A binder for this site on the DUF4387 domain-containing protein has to cover nonpolar surface while accommodating the charged groups set among it. The site is mostly β-strand, with methionine, leucine and phenylalanine lying near lysines, an arginine and an aspartate. Hiding the former from water is generally favorable, whereas burying a charge is costly unless it finds a partner.

The target sequence is MADKLVDLAKMLRSKNSGPFMITLDALFTLPETYFRVKTSGVINERTVRKLYNLGATEPISIVFFDNALGIKITFNRKVSSGTALDRDVYGAQQHAPLMDLLIP

The starting design, a helical minibinder of 78 residues, is SVSEEELYRIVGIIKMLFEELFEEYGVEDEEEILKAYKKLFDPEEVEEIFGNPEAESEELEEAAEEMAEELIEYLKNQ

Co-folded model of the target and the binder:
């Protein structure tokens, strides 16, 4: 049975990192939930690139913090903050594409 | 009481969530951060927030931010 990432994570947040970068954090409370998400392989560069319409050569950082039971994803924004394509000029809702990601 | 593994986990959470702050001030030595943590915070009170399934994510984030700032301030002045 698959579950949505938003229903598995204790915290799912986003913030701007400088003028052109986005950081996404997911935090879990139980090791079994965290490792289910990590070992599923669903959170990977290809998935993130597709969800956020990132260019093929744009760098994506995905770091799994096993001791914190957390995942940090960092990439450059495709468009500048405040453009027509940026529906969240303050970056507070940039984690929305991750919320419905299905974890087996 | 709170185990050493739980202390490492909570410190890890704080460091992950506020990684840029720790990097900005050059506070990256995990052992020094743990020593400061033990001096500054009651582990049972912190566990009531970080181990509490009813705590909201905003509550965790606020607590982690305050603790990160206190850790950095303490370690800067050593």
């Amino acid at each position: 049975m698959a579950d949505k990432l938003v229903d598995l994570a204790k915290m799912l947040r986003s913030k701007n990192s400088g003028p052109f970068m986005i950081t996404l954090d997911a935090l879990f409370t139980l090791p079994e939930t965290y490792f289910r998400v990590k070992t599923s392989g669903v959170i990977n560069e290809r998935t993130v690139r597709k969800l956020y319409n990132l260019g093929a050569t744009e760098p994506i950082s995905i770091v799994f913090f096993d001791n914190a039971l957390g995942i940090k994803i960092t990439f450059n924004r495709k468009v500048s903050s405040g453009t027509a394509l940026d529906r969240d000029v303050y970056g507070a809702q940039q984690h929305a594409p991750l919320m419905d990601l299905l974890i087996p | 009481s709170v185990s050493e593994e739980e202390l490492y986990r909570i410190v890890g959470i704080i460091k992950m969530l506020f990684e840029e702050l720790f990097e900005e001030y050059g506070v990256e030595d995990e052992e020094e951060i743990l020593k400061a943590y033990k001096k500054l915070f009651d582990p049972e009170e912190v566990e009531e927030i970080f181990g509490n399934p009813e705590a909201e994510s905003e509550e965790l984030e606020e607590a982690a931010e305050e603790m990160a700032e206190e850790l950095i301030e303490y370690l800067k002045n050593q």

Every structure and effect described here is predicted by computation, not measured.

The binder's first helix provides most of the starting interface. Its R9 rests on target A68 and L69, I13 on target L27 and A68, M16 on target D25, F65 and G70, and L17 on target M11, R13 and D25. A binder loop hydrogen-bonds to target K10, and E61 in helix 4 forms a salt bridge with target R13. All substitutions are in the binder, and each mutant is built on and compared with the baseline, the best design up to that point.

The M16L+P53D mutant is predicted to bind less avidly than the starting design. L16 keeps methionine's contacts and adds packing against target K72, while D53 keeps the loop's backbone hydrogen bond to target K10 and gains a bond to target T29. These contacts do not explain the decline.

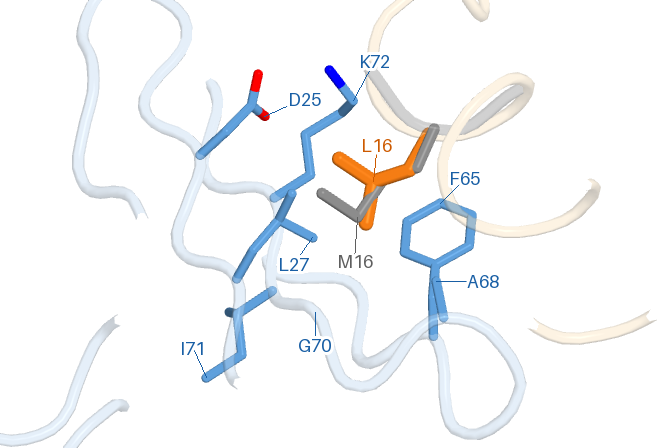
M16L among target D25, F65, G70 and K72, with the old side chain gray, the new one orange and target residues blue. Each close-up shows one of several predicted models, with close polar atoms joined by dashes; a bond that most other predictions lack is treated as absent in the text.

Versus the baseline, P53W+E54K is expected to be the weaker binder. Tryptophan lies against target K10 and T29 but lacks proline's backbone bond to that lysine, and K54 loses glutamate's glancing contact with it. The missing bond may matter, as may placing a positive charge near another.

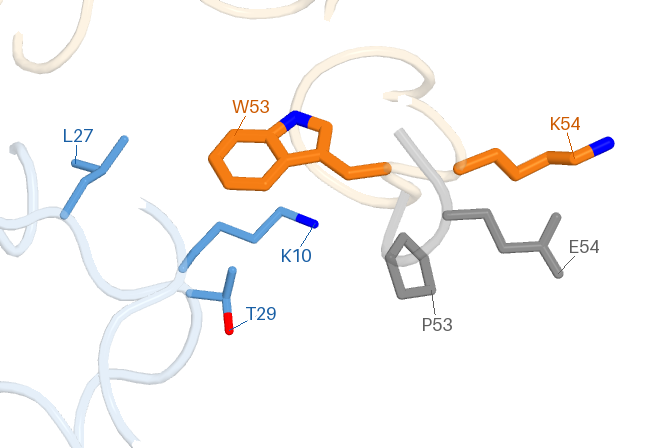
P53W+E54K near target K10, L27 and T29, with the old binder laid onto the new pose.

The L17Y+E20N+P53E mutant shows far poorer predicted binding. In the baseline, L17 packs against the strands and its backbone bonds to target R13, E20 bonds to target S17, and P53 to target K10. The mutant cannot be placed reliably on the target. Tyrosine may be too bulky for leucine's place, but the three effects cannot be separated.

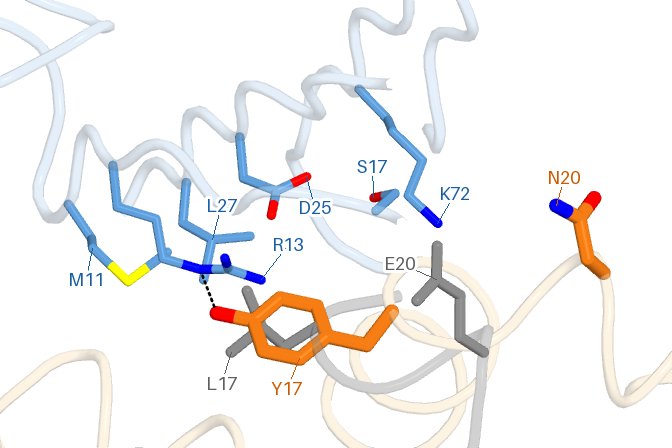
L17Y and E20N with target M11, R13, S17 and D25.

The E19L+Y37F mutant is predicted to bind more avidly than the baseline. In helix 1, L19 leans on target K72 as glutamate did, and may better suit the hydrocarbon stem of that lysine. Position 37 in helix 2 has no lasting target contact with either ring, so any contribution is presumably indirect. Binder Y8 also gains contact with target N67. Both substitutions enter the baseline.

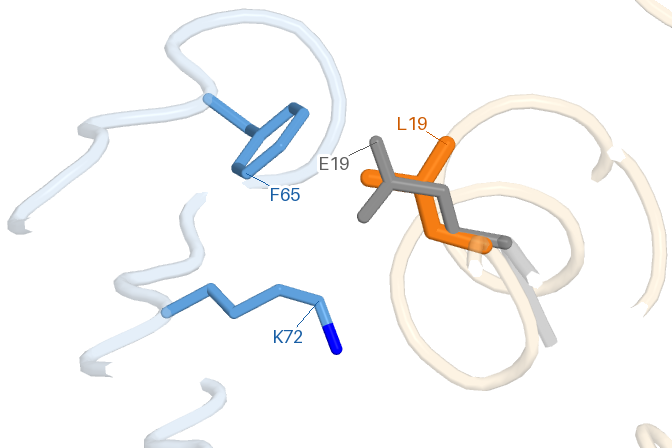
E19L beside target F65 and K72.

Against this new baseline, E20K+A55L is modelled as the weaker binder. Baseline E20 now forms salt bridges with target K15 and K72 and a hydrogen bond to target T23, whereas K20 only grazes target S17. L55 preserves the loop's backbone bond to target K10. Charge reversal beside two lysines is therefore the likelier cause.

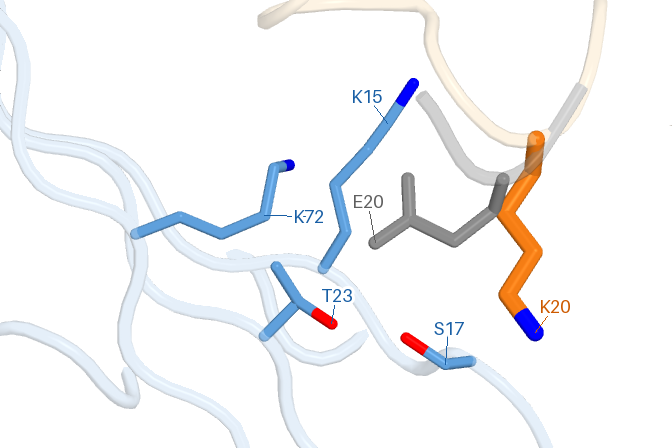
E20K with target K15, S17, T23 and K72.

The M16L+F18G mutant shows poorer computed binding. Leucine again retains methionine's partners, and glycine removes a ring that only brushes target R13 and K15. Elsewhere, binder Y8 leaves target N67, and binder L17 loses a backbone bond to target K15. Glycine's flexibility could loosen helix 1, although M16L may share the responsibility.

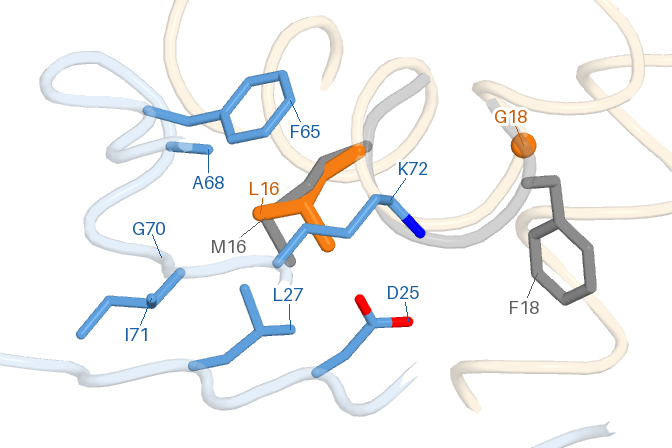
The M16L+F18G mutant near target D25, F65, A68 and K72.

The L17V+S57F mutant is expected to bind much less avidly than the baseline. Leucine's packing on target M11, R13 and D25 disappears with its backbone bonds, leaving valine in faint contact with target R13 and K72. In helix 4, F57 keeps serine's contact with target M11 and extends to target R13. Valine is plausibly too short for this site, and the new ring may crowd the same patch.

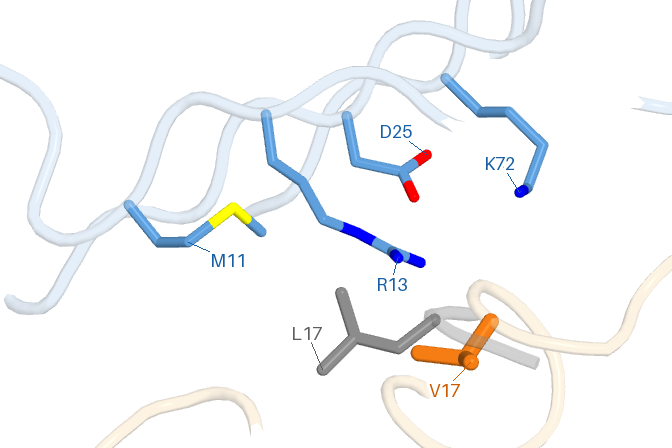
L17V facing target M11, R13, D25 and K72.

Versus the baseline, M16L+S57D is predicted to be the weaker binder. D57 stays on target M11 and gains a salt bridge to target K10, while L16 keeps most of methionine's partners. However, binder P53 loses its bond to that same lysine, binder L17 leaves target M11, and binder I13 leaves target L27. The new ion pair may come at the expense of more useful contacts.

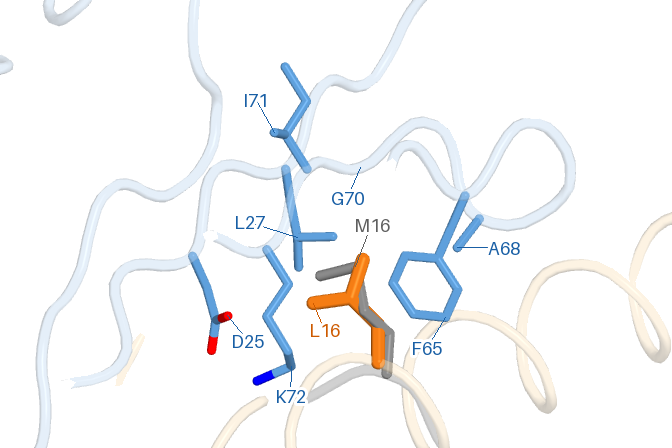
M16L with target D25, L27, F65, G70 and K72.

The G12Y+L17Y+F18Y mutant shows far poorer modelled binding. Of the three helix 1 residues replaced, only L17 is firmly engaged, since G12 just skims target N67 and A68, and F18 target R13 and K15. No dependable bound arrangement emerges. This echoes the earlier mutant containing L17Y, although a large ring in place of glycine could also obstruct the approach.

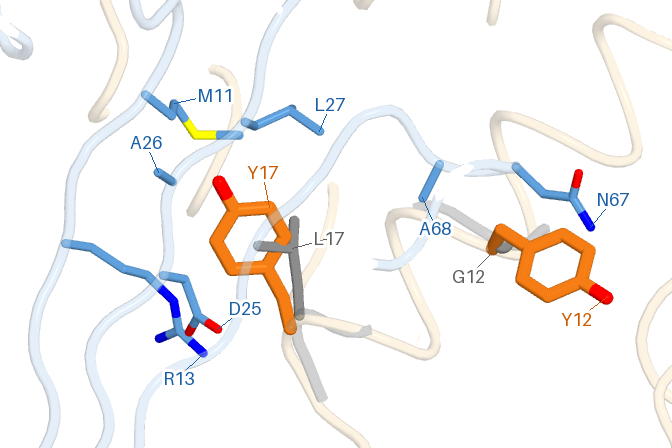
L17Y and G12Y with target M11, R13, D25, N67 and A68.

The F18P+N52H mutant is predicted to bind less avidly than the baseline. In the loop, histidine is as marginal a neighbor of target K10 as asparagine. P18 makes no steady contact, and adjacent binder L17 loses its packing on target R13 and its backbone bond to target K15. Proline lacks the amide hydrogen a helix uses, so local distortion is a reasonable inference.

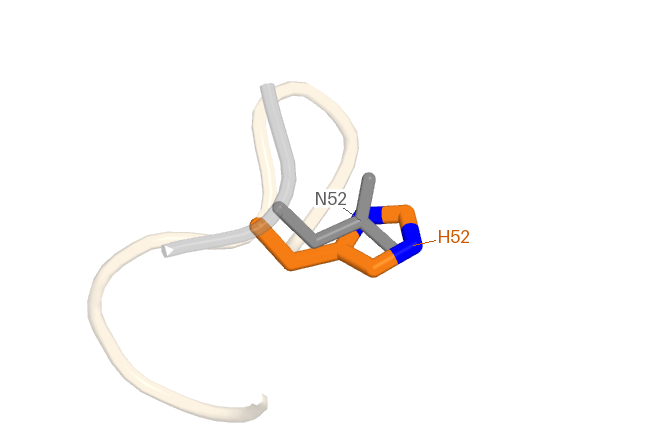
N52H, with no target residue close enough to be drawn.

Versus the baseline, A55V+E56P is expected to be the stronger binder. V55 keeps the backbone bond to target K10, and P56 lightly touches that lysine where glutamate had no steady contact. Binder E20 regains its bond to target S17, while binder L17 loses its bond to target K15 and binder L60 leaves target K10. The contacts give no clear explanation, but both new residues restrict backbone motion and may steady the loop. The pair is carried forward.

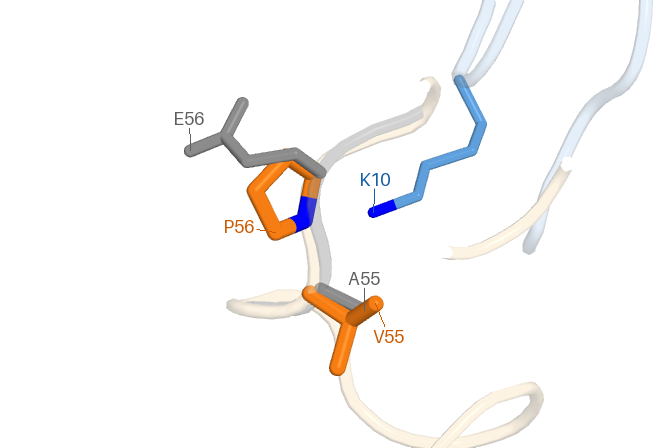
A55V+E56P beside target K10.

The Y8L+I13R mutant shows essentially unchanged predicted binding. L8 retains little of tyrosine's contact with target N67. Arginine at binder position 13 gives up isoleucine's packing on target L27, stays against target A68, and hydrogen-bonds to the backbone of target F28 and A68. Polar gains may offset lost packing, and the baseline stays as it is.

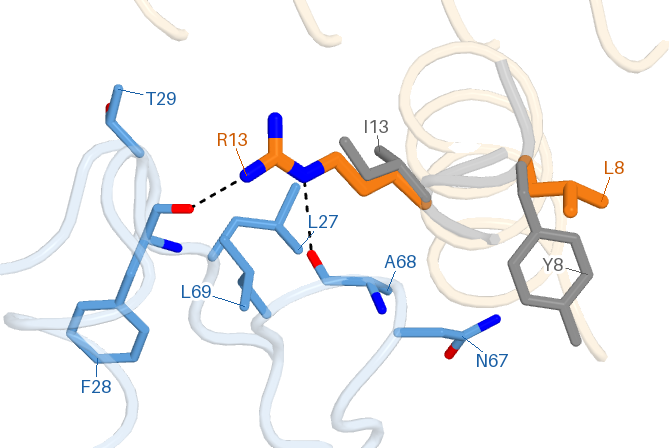
I13R and Y8L with target L27, F28, N67 and A68.

The M16L+L17E mutant is predicted to bind far less avidly than the baseline. Beforehand, M16 covers target F65 and G70, and L17 covers target M11, R13 and D25. Afterward, the binder's placement is too uncertain to assign contacts. Glutamate might seem a partner for the arginine, but it would probably be partly buried beside the aspartate, a like charge.

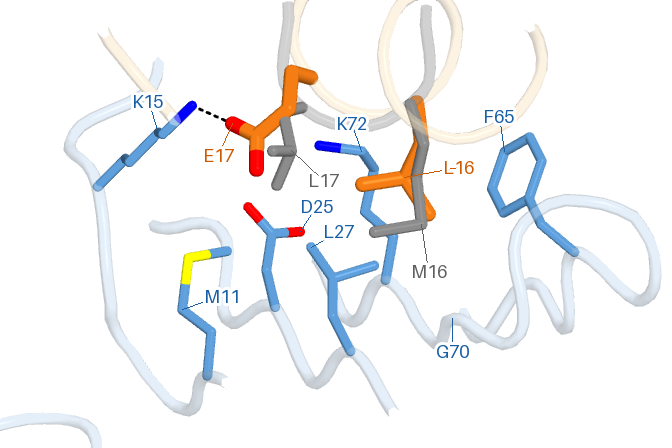
M16L+L17E with target M11, D25, F65 and G70.

Relative to the baseline, L19E+S57D is computed to be the weaker binder. The restored E19 still lies against target K72. D57 again pairs with target K10, and again binder P53 loses its bond to that lysine and binder L17 leaves target M11. The repetition suggests that aspartate drives this rearrangement, though removing L19 may cost something too.

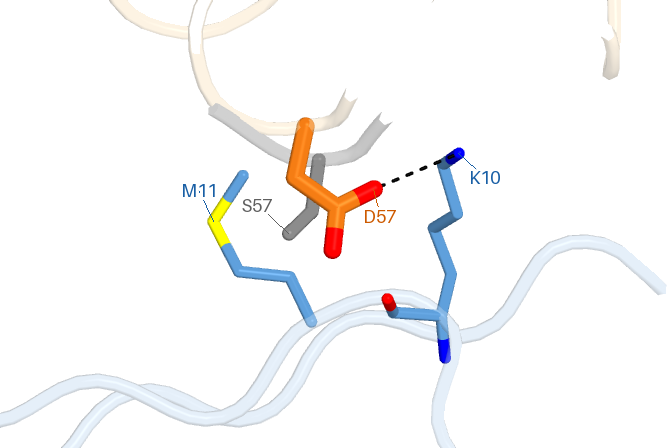
S57D next to target K10 and M11.

The E20T+E61I mutant shows poorer predicted binding. Threonine loses the hydrogen bond to target S17. Isoleucine remains on target M11 but gives up both the packing and the salt bridge with target R13. Removing two acidic groups from opposite a largely basic surface is a plausible cause.

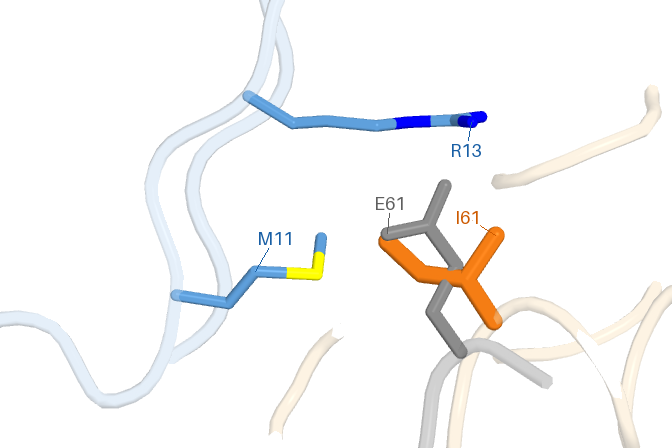
E61I beside target M11 and R13.

The F18N+E20D+S57A mutant is expected to bind more avidly than the baseline. N18 has no steady target contact in place of phenylalanine's faint ones, D20 trades the bond to target S17 for a light touch on target K15, and A57 sits on target M11 as serine did. The contacts do not account for the gain. Alanine may be a better nonpolar neighbor for methionine, and aspartate preserves the negative charge, but neither is tested alone. All three join the baseline.

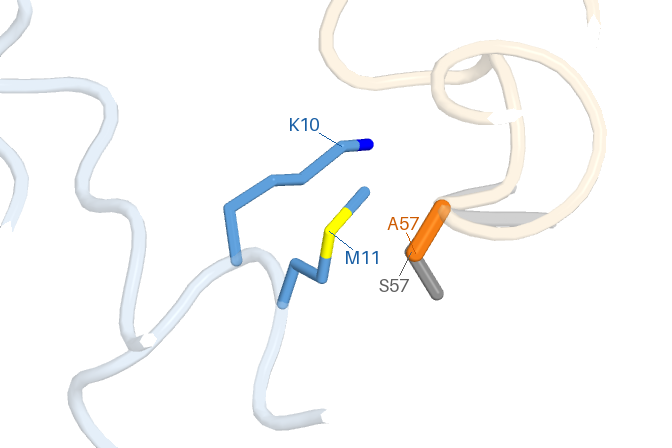
S57A with target K10 and M11.

Versus this baseline, L21K+V46T is predicted to be about an equally good binder. Neither position 21 in helix 1 nor position 46 in helix 3 engages the target steadily, before or after. Binder R9 gains packing on target A68 and binder E61 loses packing on target R13, with no evident net effect.

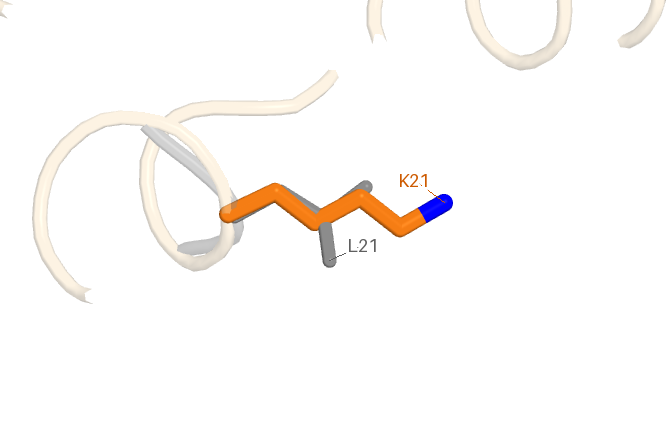
L21K, with no target residue near enough to show.

The L21K+V27L+M67A mutant shows much the same modelled binding as the baseline and is not kept. These positions, in helix 1, a loop and helix 4, lack steady target contacts with either set of side chains, which probably explains their tolerance.

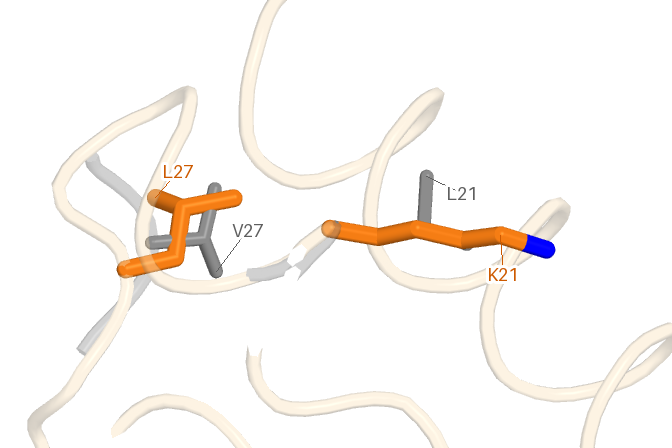
L21K and V27L, with no target residue within drawing range.

The V46T+E47L mutant is expected to bind about as well as the baseline. Both helix 3 positions remain off the interface. Binder R9 gains a hydrogen bond to the backbone of target T29, while binder Y8 loses contact with target N67. Neither substitution is retained.

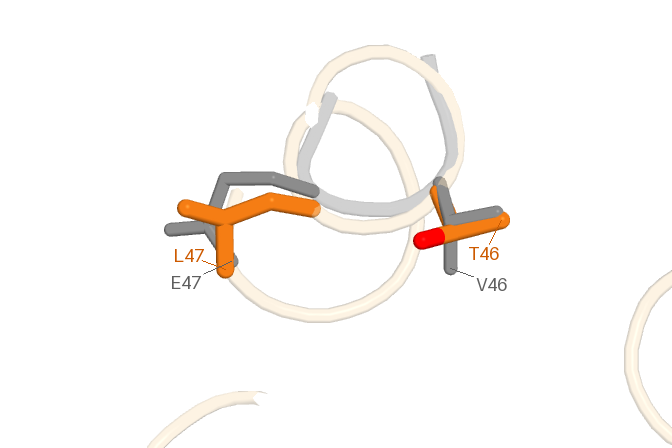
V46T+E47L, with no target residue close enough to appear.

The best design overall is thus F18N+E19L+E20D+Y37F+A55V+E56P+S57A. It is predicted to bind far better than the starting design, and its interface is modelled with confidence.

Its sequence is SVSEEELYRIVGIIKMLNLDLFEEYGVEDEEEILKAFKKLFDPEEVEEIFGNPEVPAEELEEAAEEMAEELIEYLKNQ

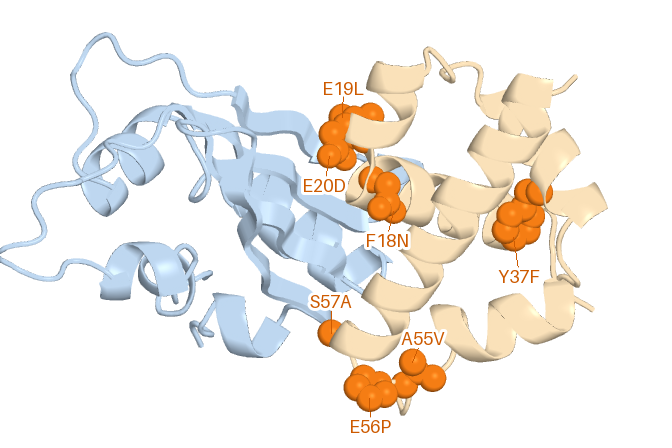
The whole final complex, with the target pale blue, the binder pale orange and side chains that differ from the start as orange spheres.

For this target, the predictions favor a helix that lays medium-sized nonpolar side chains across the strands. The strongest case is binder L17, on target M11, R13 and D25: every mutant with tyrosine, valine or glutamate there fares far worse, although each carries other substitutions. Binder M16 covers target D25, F65 and G70 and bonds through its backbone to target K72. Methionine looks safer there than leucine, which appears only in losing combinations. Binder L19 against target K72 belongs to the favored design, while position 13 seems to accept either isoleucine's packing or arginine's hydrogen bonds.

Around this center, the predictions favor a loop with P53, V55 and P56 that offers its backbone to target K10, a small uncharged residue at binder position 57 against target M11, and acidic residues at binder positions 20 and 61, the latter paired with target R13. They argue against aspartate or phenylalanine at 57, lysine at 20, and helix-breaking glycine or proline at 18, where an aromatic ring appears unnecessary. The substitutions tried at binder positions 21, 27, 46, 47 and 67, all off the interface, leave predicted binding about where it is.